A binder to this patch of a type-4 uracil-DNA glycosylase from Bacillota faces a mixed chemical problem. Leucines, valines and a tyrosine from helices and strands lie among charged side chains and polar loops. Covering the nonpolar groups releases water, but any polar group covered along with them needs a new partner. No experimental affinity data exist here, so every structure and outcome is a computed prediction.

The target sequence: MDRYEELVKEIALCKNCVLYEERNMAVAGSGSIGADLMLIGEGPGAEEDKNGVPFVGAAGRLLTDMLDAVDIDRDKLYVTNIVKCRPPKNRTPKDEEAAACLPYLQRQLEIIDPKVILLLGATALRYVLSPNLRITRDRGTWHQVDGRWIMATFHPAALLRDPRKKPDSFDDMVSLKLKIRELGLDV

The starting nanobody: QVQLVESGGGLVQAGGSLRLSCAASGYTPMILEVGWFRQAPGKEREGVAAMHTVLGSTLYADSVKGRFTISRDKGKNTVYLQMDSLKPEDTATYYCAALTAAPGRSGFDHWGQGTQVTVSS

A model of the two together, with the target as the first chain:
């Protein structure tokens, strides 16, 4: 069993925090394990919890539409979340829940080894880059960390709640496409 | 509450090596960054090295680049500072510090009590 298949099985059976108690199923991630672009969101919603696949609800469909608008093929990238289990009523994960789940993300980063990471929302920004960054102030800014390029943008769910954020998010998607071209990546 | 305990300090001759350890306990809030700082008598505390826990990225002060290495133990809450090619000017109290995941935090907010490193010429 390869490293990724073993990781997915561990996540599916995980009971390391209280979120397993009300989940329907854990959602490890989806996409190409050879991907150069990795997207990291907050956690599964209701549709994701039911289907075991990240970003398949309304927010996920908006994400796909935004990627399509800049000719980024979602099938060529890898998508996951900070927590792999749905928080009740889609609440923001608590610190202890994220802490228990982050070792899985570290293993995903090791296995997939993406060149570019897009962080979707404040939770992903906080845990992957720094708790001192704020999504409204710091989205759209590129960071280079150990040979990888990281940028944050609004979570698609925030765009559903406040469509006024869409122009900024589209600018971020264009910036993402330009970075991918600059790096010569096939996404 | 996060608690940090340094160990591994001591007396060493110039050109020698020493390995400091920082053991973290207390799990809420999560530690996102661990840093090593040092303070010599009469001087301000200065940053030496830091590691971000999720991406594993590291940062070093210019004065220690190529000589010091920050690392961590797999599956444990321990971070190390390997100090090679030590110089008398490296003599200081070395502190481990943590930047936690608490909302609204800026800067390192938890500190150890320090361990003394003395480099003799």
């Amino acid at each position: 069993m390869d490293r990724y298949e073993e990781l997915v099985k561990e996540i599916a059976l995980c009971k390391n925090c209280v979120l397993y108690e009300e989940r329907n199923m854990a959602v490890a991630g989806s996409g190409s394990i050879g991907a150069d672009l990795m997207l990291i969101g907050e956690g599964p919603g209701a549709e994701e919890d039911k289907n075991g696949v990240p970003f398949v609800g309304a927010a996920g469909r908006l994400l796909t539409d935004m990627l399509d608008a800049v000719d980024i093929d979602r099938d060529k990238l890898y998508v996951t979340n900070i927590v792999k289990c749905r928080p009740p009523k889609n609440r923001t994960p608590k610190d202890e829940e994220a802490a228990a789940c982050l070792p899985y993300l570290q293993r995903q980063l090791e296995i997939i080894d993406p060149k570019v990471i897009l962080l979707l929302g404040a939770t992903a920004l906080r845990y992957v880059l720094s708790p001192n960054l704020r999504i409204t102030r710091d989205r759209g800014t590129w960071h280079q960390v150990d040979g990888r390029w990281i940028m944050a943008t609004f979570h698609p769910a925030a765009l559903l709640r406040d469509p006024r954020k869409k122009p900024d998010s589209f600018d971020d998607m264009v910036s993402l496409k330009l970075k991918i071209r600059e790096l010569g990546l096939d996404v | 509450q996060v608690q940090l305990v340094e160990s591994g300090g001591g007396l060493v001759q110039a050109g020698g090596s020493l390995r400091l350890s920082c053991a973290a306990s207390g799990y809420t809030p999560m530690i996102l960054e661990v840093g090593w700082f040092r303070q010599a008598p009469g001087k301000e505390r200065e940053g030496v090295a830091a590691m971000h826990t999720v991406l594993g990225s590291t940062l070093y002060a210019d004065s220690v680049k190529g000589r010091f290495t920050i690392s961590r133990d797999k599956g444990k809450n321990t971070v190390y500072l390997q100090m090679d090619s030590l110089k008398p000017e490296d003599t200081a109290t070395y502190y481990c510090a943590a930047l936690t995941a608490a909302p609204g935090r800026s800067g390192f907010d938890h500190w150890g009590q320090g361990t003394q490193v003395t480099v003799s010429s």

Residues are numbered sequentially along each chain, not by an antibody scheme. In the starting model, M30 of the binder's CDR1 rested on the target's A99 and L102, and L32 on its Y127 and P131. CDR2 reached the target's Q106, V128, L129 and V145, while CDR3 lay along its R126, Y127, P131 and N132. Each trial altered the binder and was compared with the current lead, initially this design.

Trial 1 combined T53->L in CDR2 with G107->T in CDR3. The backbone of T53 had hydrogen-bonded to the target's Q106, and G107 had grazed its N132. The predicted effect on binding was about neutral, so the lead stayed. L53 only brushed Q106 and T107 made no lasting contact, while the binder's L55 gained the target's I150. The added packing may have offset the lost bond.

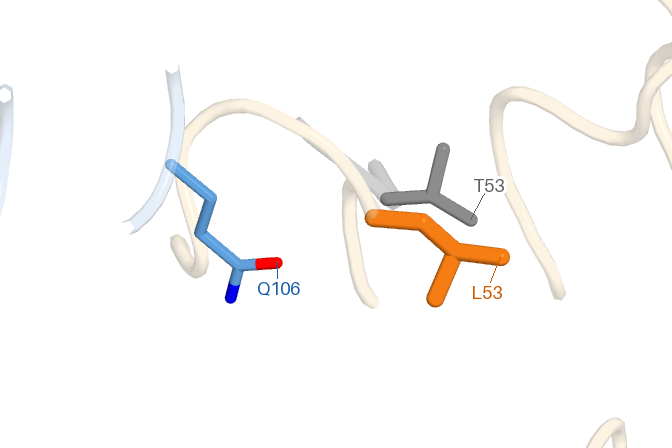
The T53->L swap beside Q106, with the old side chain gray, the new one orange and target residues blue. These views use one predicted model apiece and draw its polar contacts as dashes; the text goes by what most predictions agree on, which may be fewer bonds.

Trial 2 paired S57->D in CDR2 with R105->T in CDR3. S57 had leaned on the target's V145, and R105 had skimmed its P131 and N132. The model said the pair weakened the interface. No reliable pose emerged. An aspartate near the target's D146 might be repelled, but the two swaps cannot be separated.

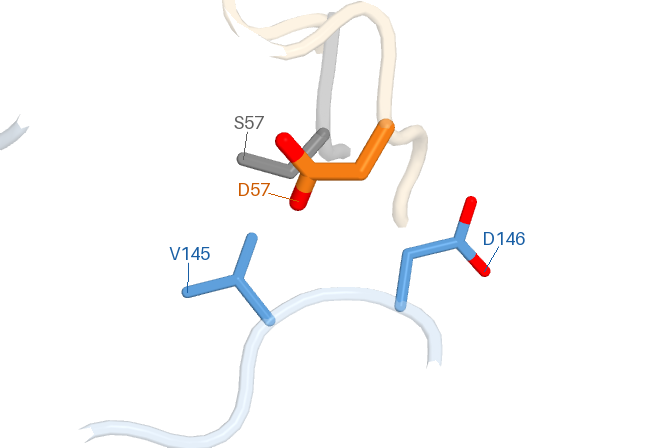
The S57->D swap with the target's V145 and D146.

Trial 3 made L32->V in CDR1 and A101->M in CDR3. L32 had covered the target's Y127 and P131, while A101 had touched Y127 and bonded through its backbone to R126. What the pair did to predicted binding was strengthen it, and both swaps entered the lead. V32 kept only P131, but M101 spread across R126, Y127 and P131. The binder's M30 gained Y127 and its L55 gained I150, although its S106 lost a backbone bond to N132. Plausibly, the smaller valine left room that flexible methionine could fill, though neither swap was tried alone.

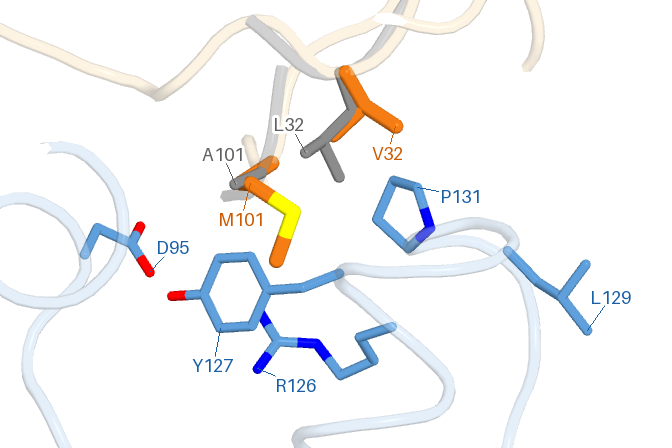
The A101->M and L32->V swaps among the target's D95, R126, Y127, L129 and P131.

Trial 4 tried S57->G with R105->T. In the new lead, S57 rested on the target's D146 and R105 grazed its N132. The computed effect on binding was a reduction. G57 scarcely reached V145 and D146, and T105 only skimmed P131 and N132. Glycine removes a side chain and may loosen the loop, but R105->T, shared with trial 2, could also be responsible.

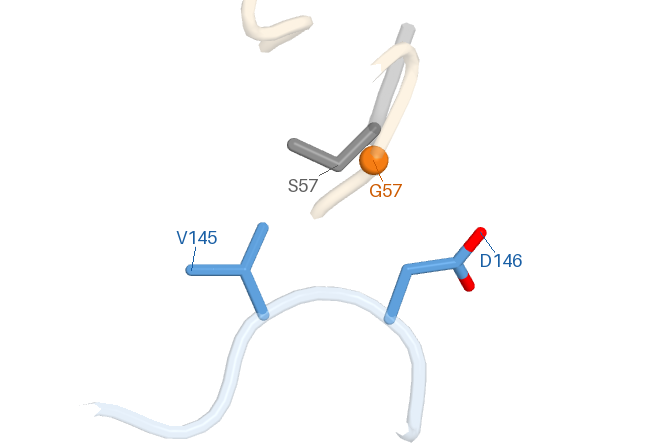
The S57->G swap near the target's V145 and D146.

Trial 5 was L55->Y alone, in CDR2, where the leucine had nestled against the target's V128, V145 and I150. The model said this greatly weakened the interface. It could not place the binder with confidence. A cluster of aliphatic side chains suits leucine, and probably offers neither room for a rigid ring nor a partner for its hydroxyl.

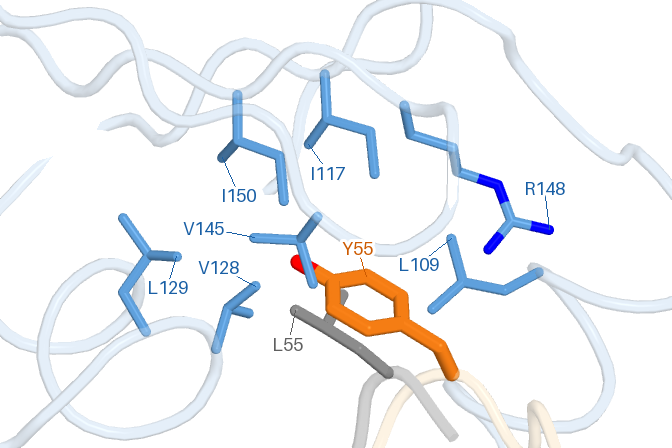
The L55->Y swap amid target residues including V128, V145 and I150.

Trial 6 made S57->A, removing just the hydroxyl from the serine that lay against the target's D146. What this did to predicted binding was weaken it. A57 still touched D146, but the binder's M30 lost the target's A99 and Y127. The hydroxyl may suit this polar edge or help set the binder's angle, although the lead showed no hydrogen bond from it to the target.

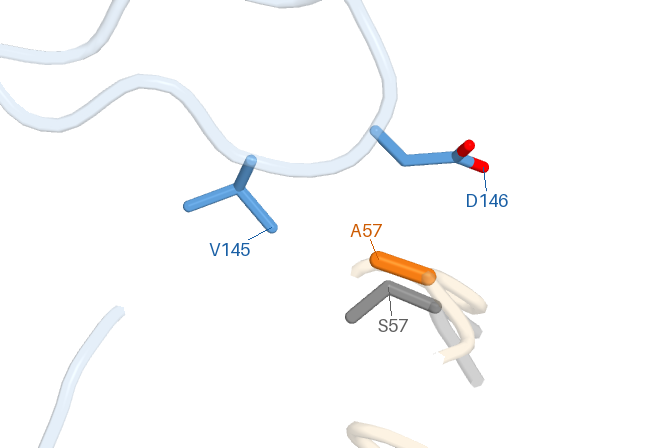
The S57->A swap beside the target's V145 and D146.

Trial 7 joined V54->W and S57->P, both in CDR2. V54 had touched the target's L102, and S57 its D146. The predicted effect on binding was a large reduction. No dependable pose remained. Tryptophan may have been too bulky against the target's helix, or proline may have bent the loop out of shape.

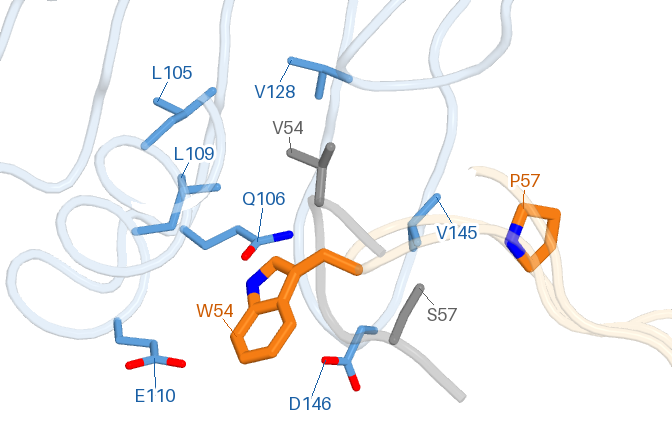
The V54->W and S57->P swaps with target residues including L105, Q106, L109, V145 and D146.

Trial 8 changed the same positions with V54->I and S57->E, again replacing the residues on the target's L102 and D146. The model said the pair sharply weakened the interface. Yet I54 kept L102 and added Q106, while E57 touched both V145 and D146. The extra contact may have been outweighed by the cost of bringing two carboxylates together, though the isoleucine could have contributed.

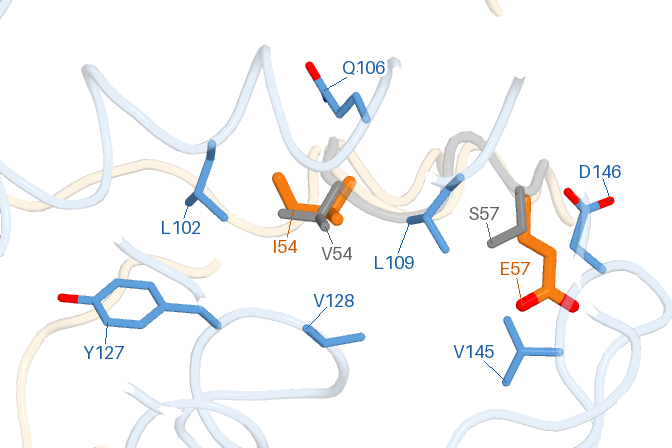
The V54->I and S57->E swaps with target residues including L102, Q106, V145 and D146.

Trial 9 was M101->D, replacing the methionine that lay across the target's R126, Y127 and P131. What this did to predicted binding was weaken it severely. The model found no convincing pose. Although aspartate could in principle pair with R126, this position seems to need a nonpolar chain over the tyrosine and proline rings, where a short charged group would be costly to strip of water.

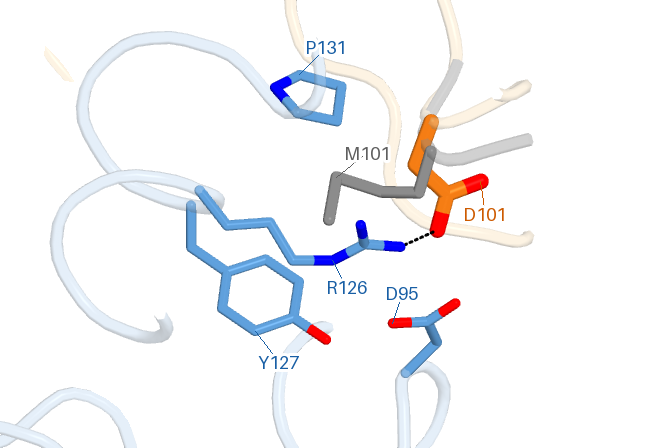
The M101->D swap facing the target's D95, R126, Y127 and P131.

Trial 10 introduced S57->R in place of the serine beside the target's D146. The modelled effect on binding was a reduction. R57 lay against V145 and formed no salt bridge to D146. Opposite charges help most when geometry lets them meet, and arginine may have been too long. Since alanine also fared worse, size alone cannot explain the preference for serine.

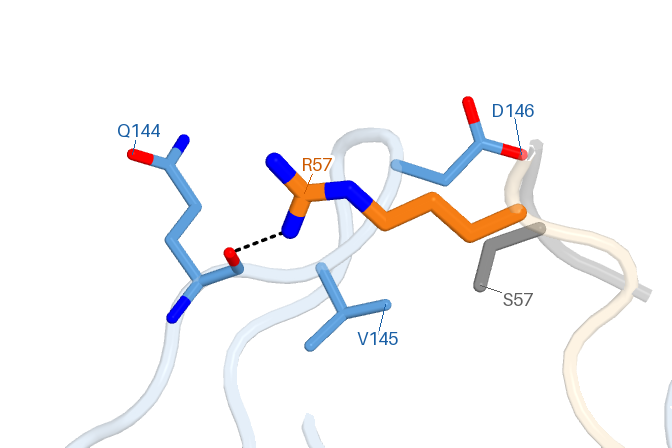
The S57->R swap near the target's Q144, V145 and D146.

Trial 11 combined H52->K and G56->N in CDR2. H52 had touched the target's V128 and hydrogen-bonded to the backbone of V128 and L129, while G56 had no lasting contact. The model said the pair strengthened the interface, and both were carried forward. K52 kept the bond to L129 and lay against V145, N56 brushed D146, and the binder's V54 gained the target's L105. Lysine can donate to a backbone carbonyl while its carbon chain covers a nonpolar neighbour, which may explain the gain, but the credit belongs to the pair.

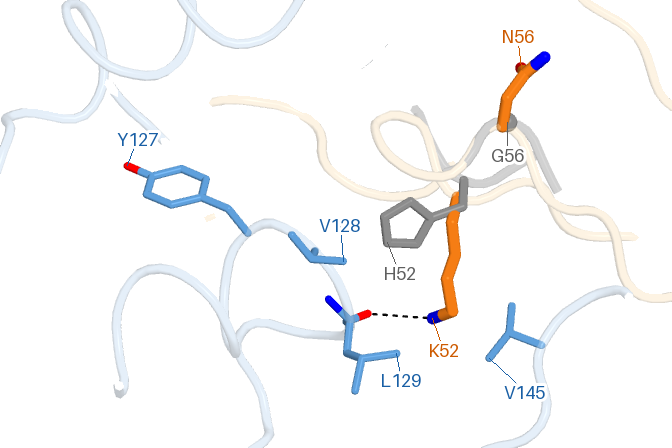
The H52->K and G56->N swaps with the target's Y127, V128, L129 and V145.

Trial 12 paired M30->S with S57->T. M30 had spanned the target's A99, L102 and Y127, and S57 still rested on its D146. What the pair did to predicted binding was weaken it greatly. S30 barely reached A99, T57 touched V145 and D146, and the binder's K52 lost V145. The binder's Y27 gained packing and a hydrogen bond at the target's E96, and its P29 met A99, evidently without making up the loss. Uncovering the surface beneath methionine is a likely cost, though threonine may have added to it.

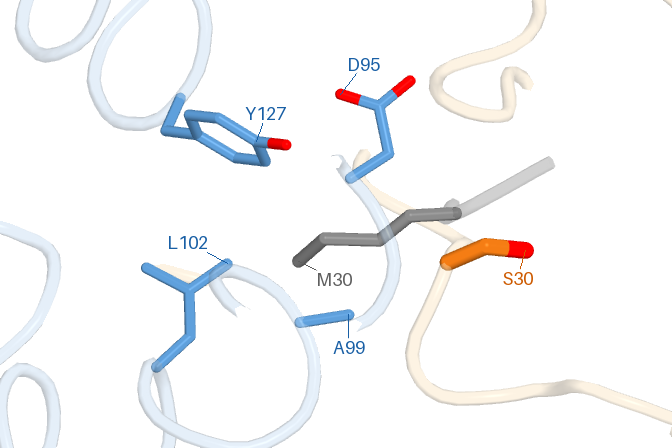
The M30->S swap with the target's D95, A99, L102 and Y127.

Trial 13 made K52->D and G107->K. K52 had bonded to the backbone of the target's L129 and touched V145, while G107 had grazed N132. The predicted effect on binding was a steep reduction. No trustworthy pose was found. Unlike histidine and lysine, a charged aspartate cannot donate a hydrogen bond to a carbonyl, which is a plausible cause, although the new lysine in CDR3 cannot be excluded.

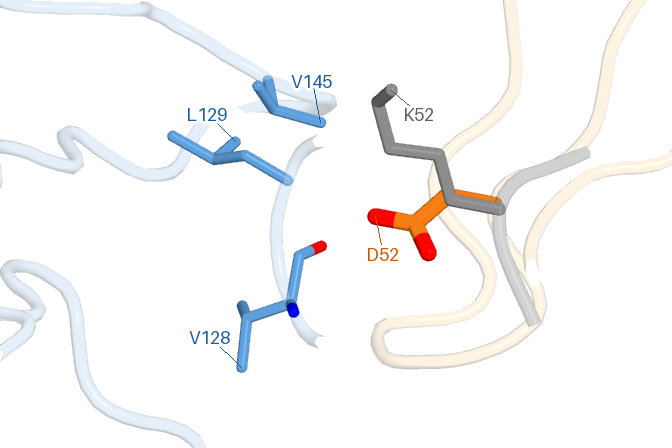
The K52->D swap near the target's V128, L129 and V145, with the variant laid onto the earlier design's pose.

Trial 14 combined S57->H with F108->Y in CDR3. S57 had lain on the target's D146, and F108 had no regular contact with the target. The model said the pair weakened the interface considerably. H57 touched V145 and D146 and even hydrogen-bonded to the latter, while Y108 stayed clear. However, the binder's K52 lost V145 and its V54 lost the target's L105. The ring may have gained its bond by displacing the rest of CDR2, though an indirect effect of Y108 is possible.

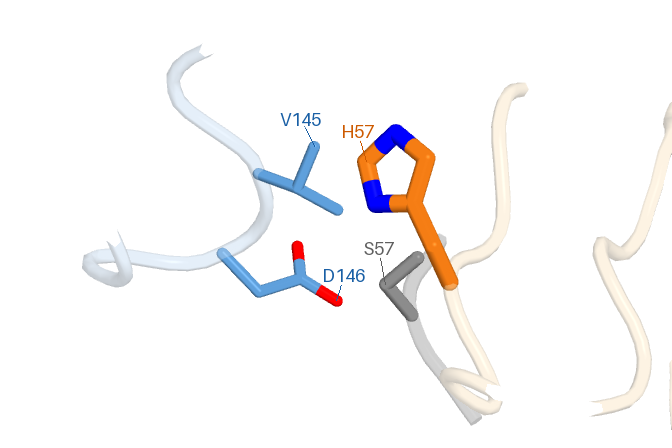
The S57->H swap against the target's V145 and D146.

Trial 15 returned to L55->Y, now with K52 and N56 nearby. The leucine still sat against the target's V128, V145 and I150. What the swap did to predicted binding was weaken it drastically. Again the binder could not be placed reliably. The same result in two backgrounds suggests that the mismatch lies between tyrosine and this part of the target.

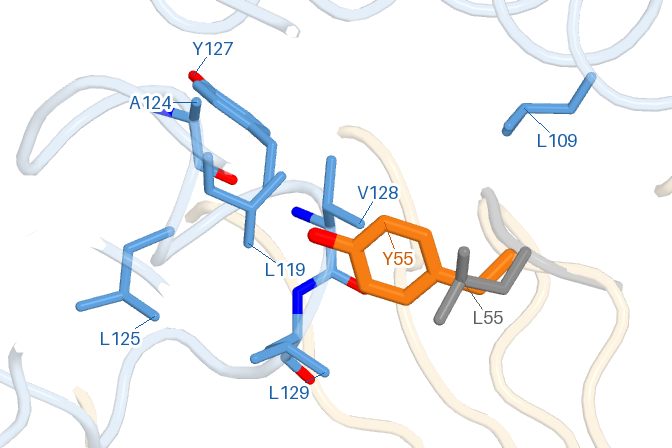
The L55->Y swap near target residues including L109, L125, V128 and L129, with the variant laid onto the earlier design's pose.

Trial 16 tried V54->F with N56->H. V54 had packed against the target's L102, L105 and V128, and N56 had brushed its D146. The computed effect on binding was a reduction. F54 kept those partners, added Q106 and L109, and bonded through its backbone to Q106, while H56 still only grazed D146. Meanwhile the binder's K52 lost V145 and its S57 lost D146. The larger residues may have drawn the loop toward the helix at the expense of its other side.

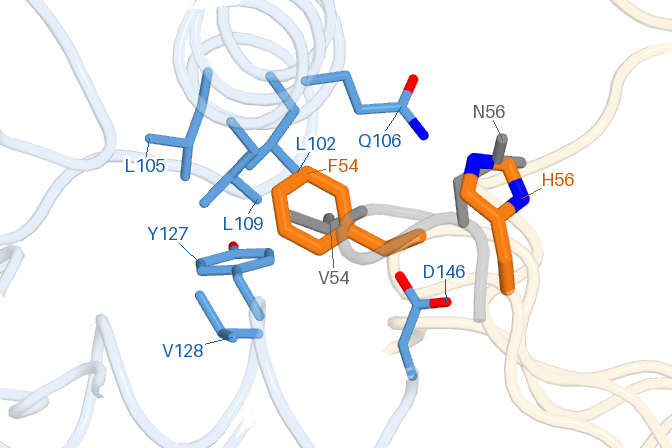
The V54->F and N56->H swaps with target residues including L102, L105, Q106, L109, V128 and D146.

Trial 17 was P103->S in CDR3, where the proline had made no steady contact with the target. The model said this strengthened the interface, and it joined the lead. S103 formed a hydrogen bond to the target's N132. Serine offers hydrogen-bonding groups that proline lacks and frees the backbone, either of which could have helped the loop meet this polar residue.

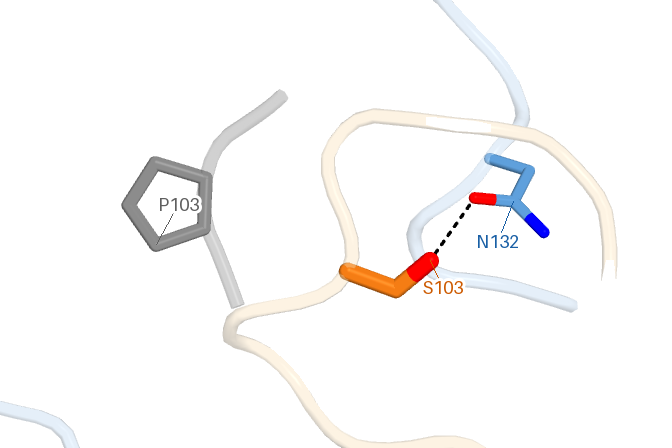
The P103->S swap beside the target's N132, with the old binder laid onto the new pose.

The best design overall carried L32->V, H52->K, G56->N, A101->M and P103->S. It had a confidently modelled interface and was predicted to bind far better than the start.

Its sequence: QVQLVESGGGLVQAGGSLRLSCAASGYTPMIVEVGWFRQAPGKEREGVAAMKTVLNSTLYADSVKGRFTISRDKGKNTVYLQMDSLKPEDTATYYCAALTMASGRSGFDHWGQGTQVTVSS

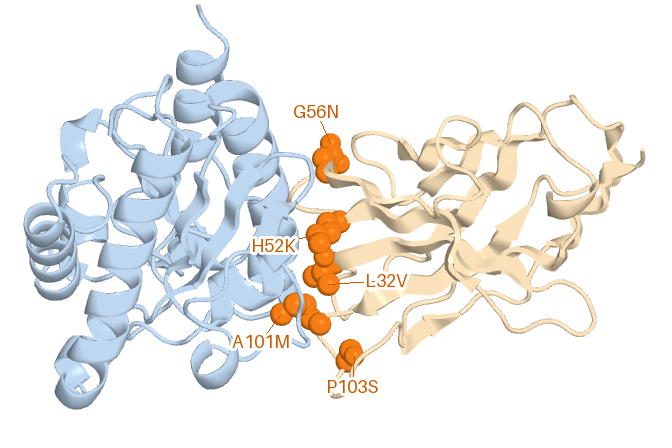
The final complex, with the target pale blue, the binder pale orange and side chains that differ from the start as orange spheres.

For this target, the predictions favor aliphatic packing with a few well-placed hydrogen bonds. On the binder, methionine at 30 covers the target's A99, L102 and Y127, and methionine at 101 covers its D95, R126 and Y127, with backbone bonds to D95 and R126 respectively. The binder's V32 and L99 meet the target's P131, and a small polar residue at 103 reaches N132. In CDR2, the predictions favor a donor such as lysine at 52 for the backbone of the target's L129, valine at 54 against its L102, L105 and V128, and leucine at 55 against its V128, V145 and I150. The binder's T53 adds a backbone bond to Q106, and serine suits 57 beside D146, where every design with a replacement fared worse.

The clearest things to avoid, from single swaps, are tyrosine at 55, aspartate at 101, and alanine or arginine at 57. Paired swaps also argue, less directly, against shortening 30, enlarging 54, or placing acids at 52 and 57. Added contacts often accompanied weaker predicted binding, so a new contact is best judged by whether the rest of the interface stays seated.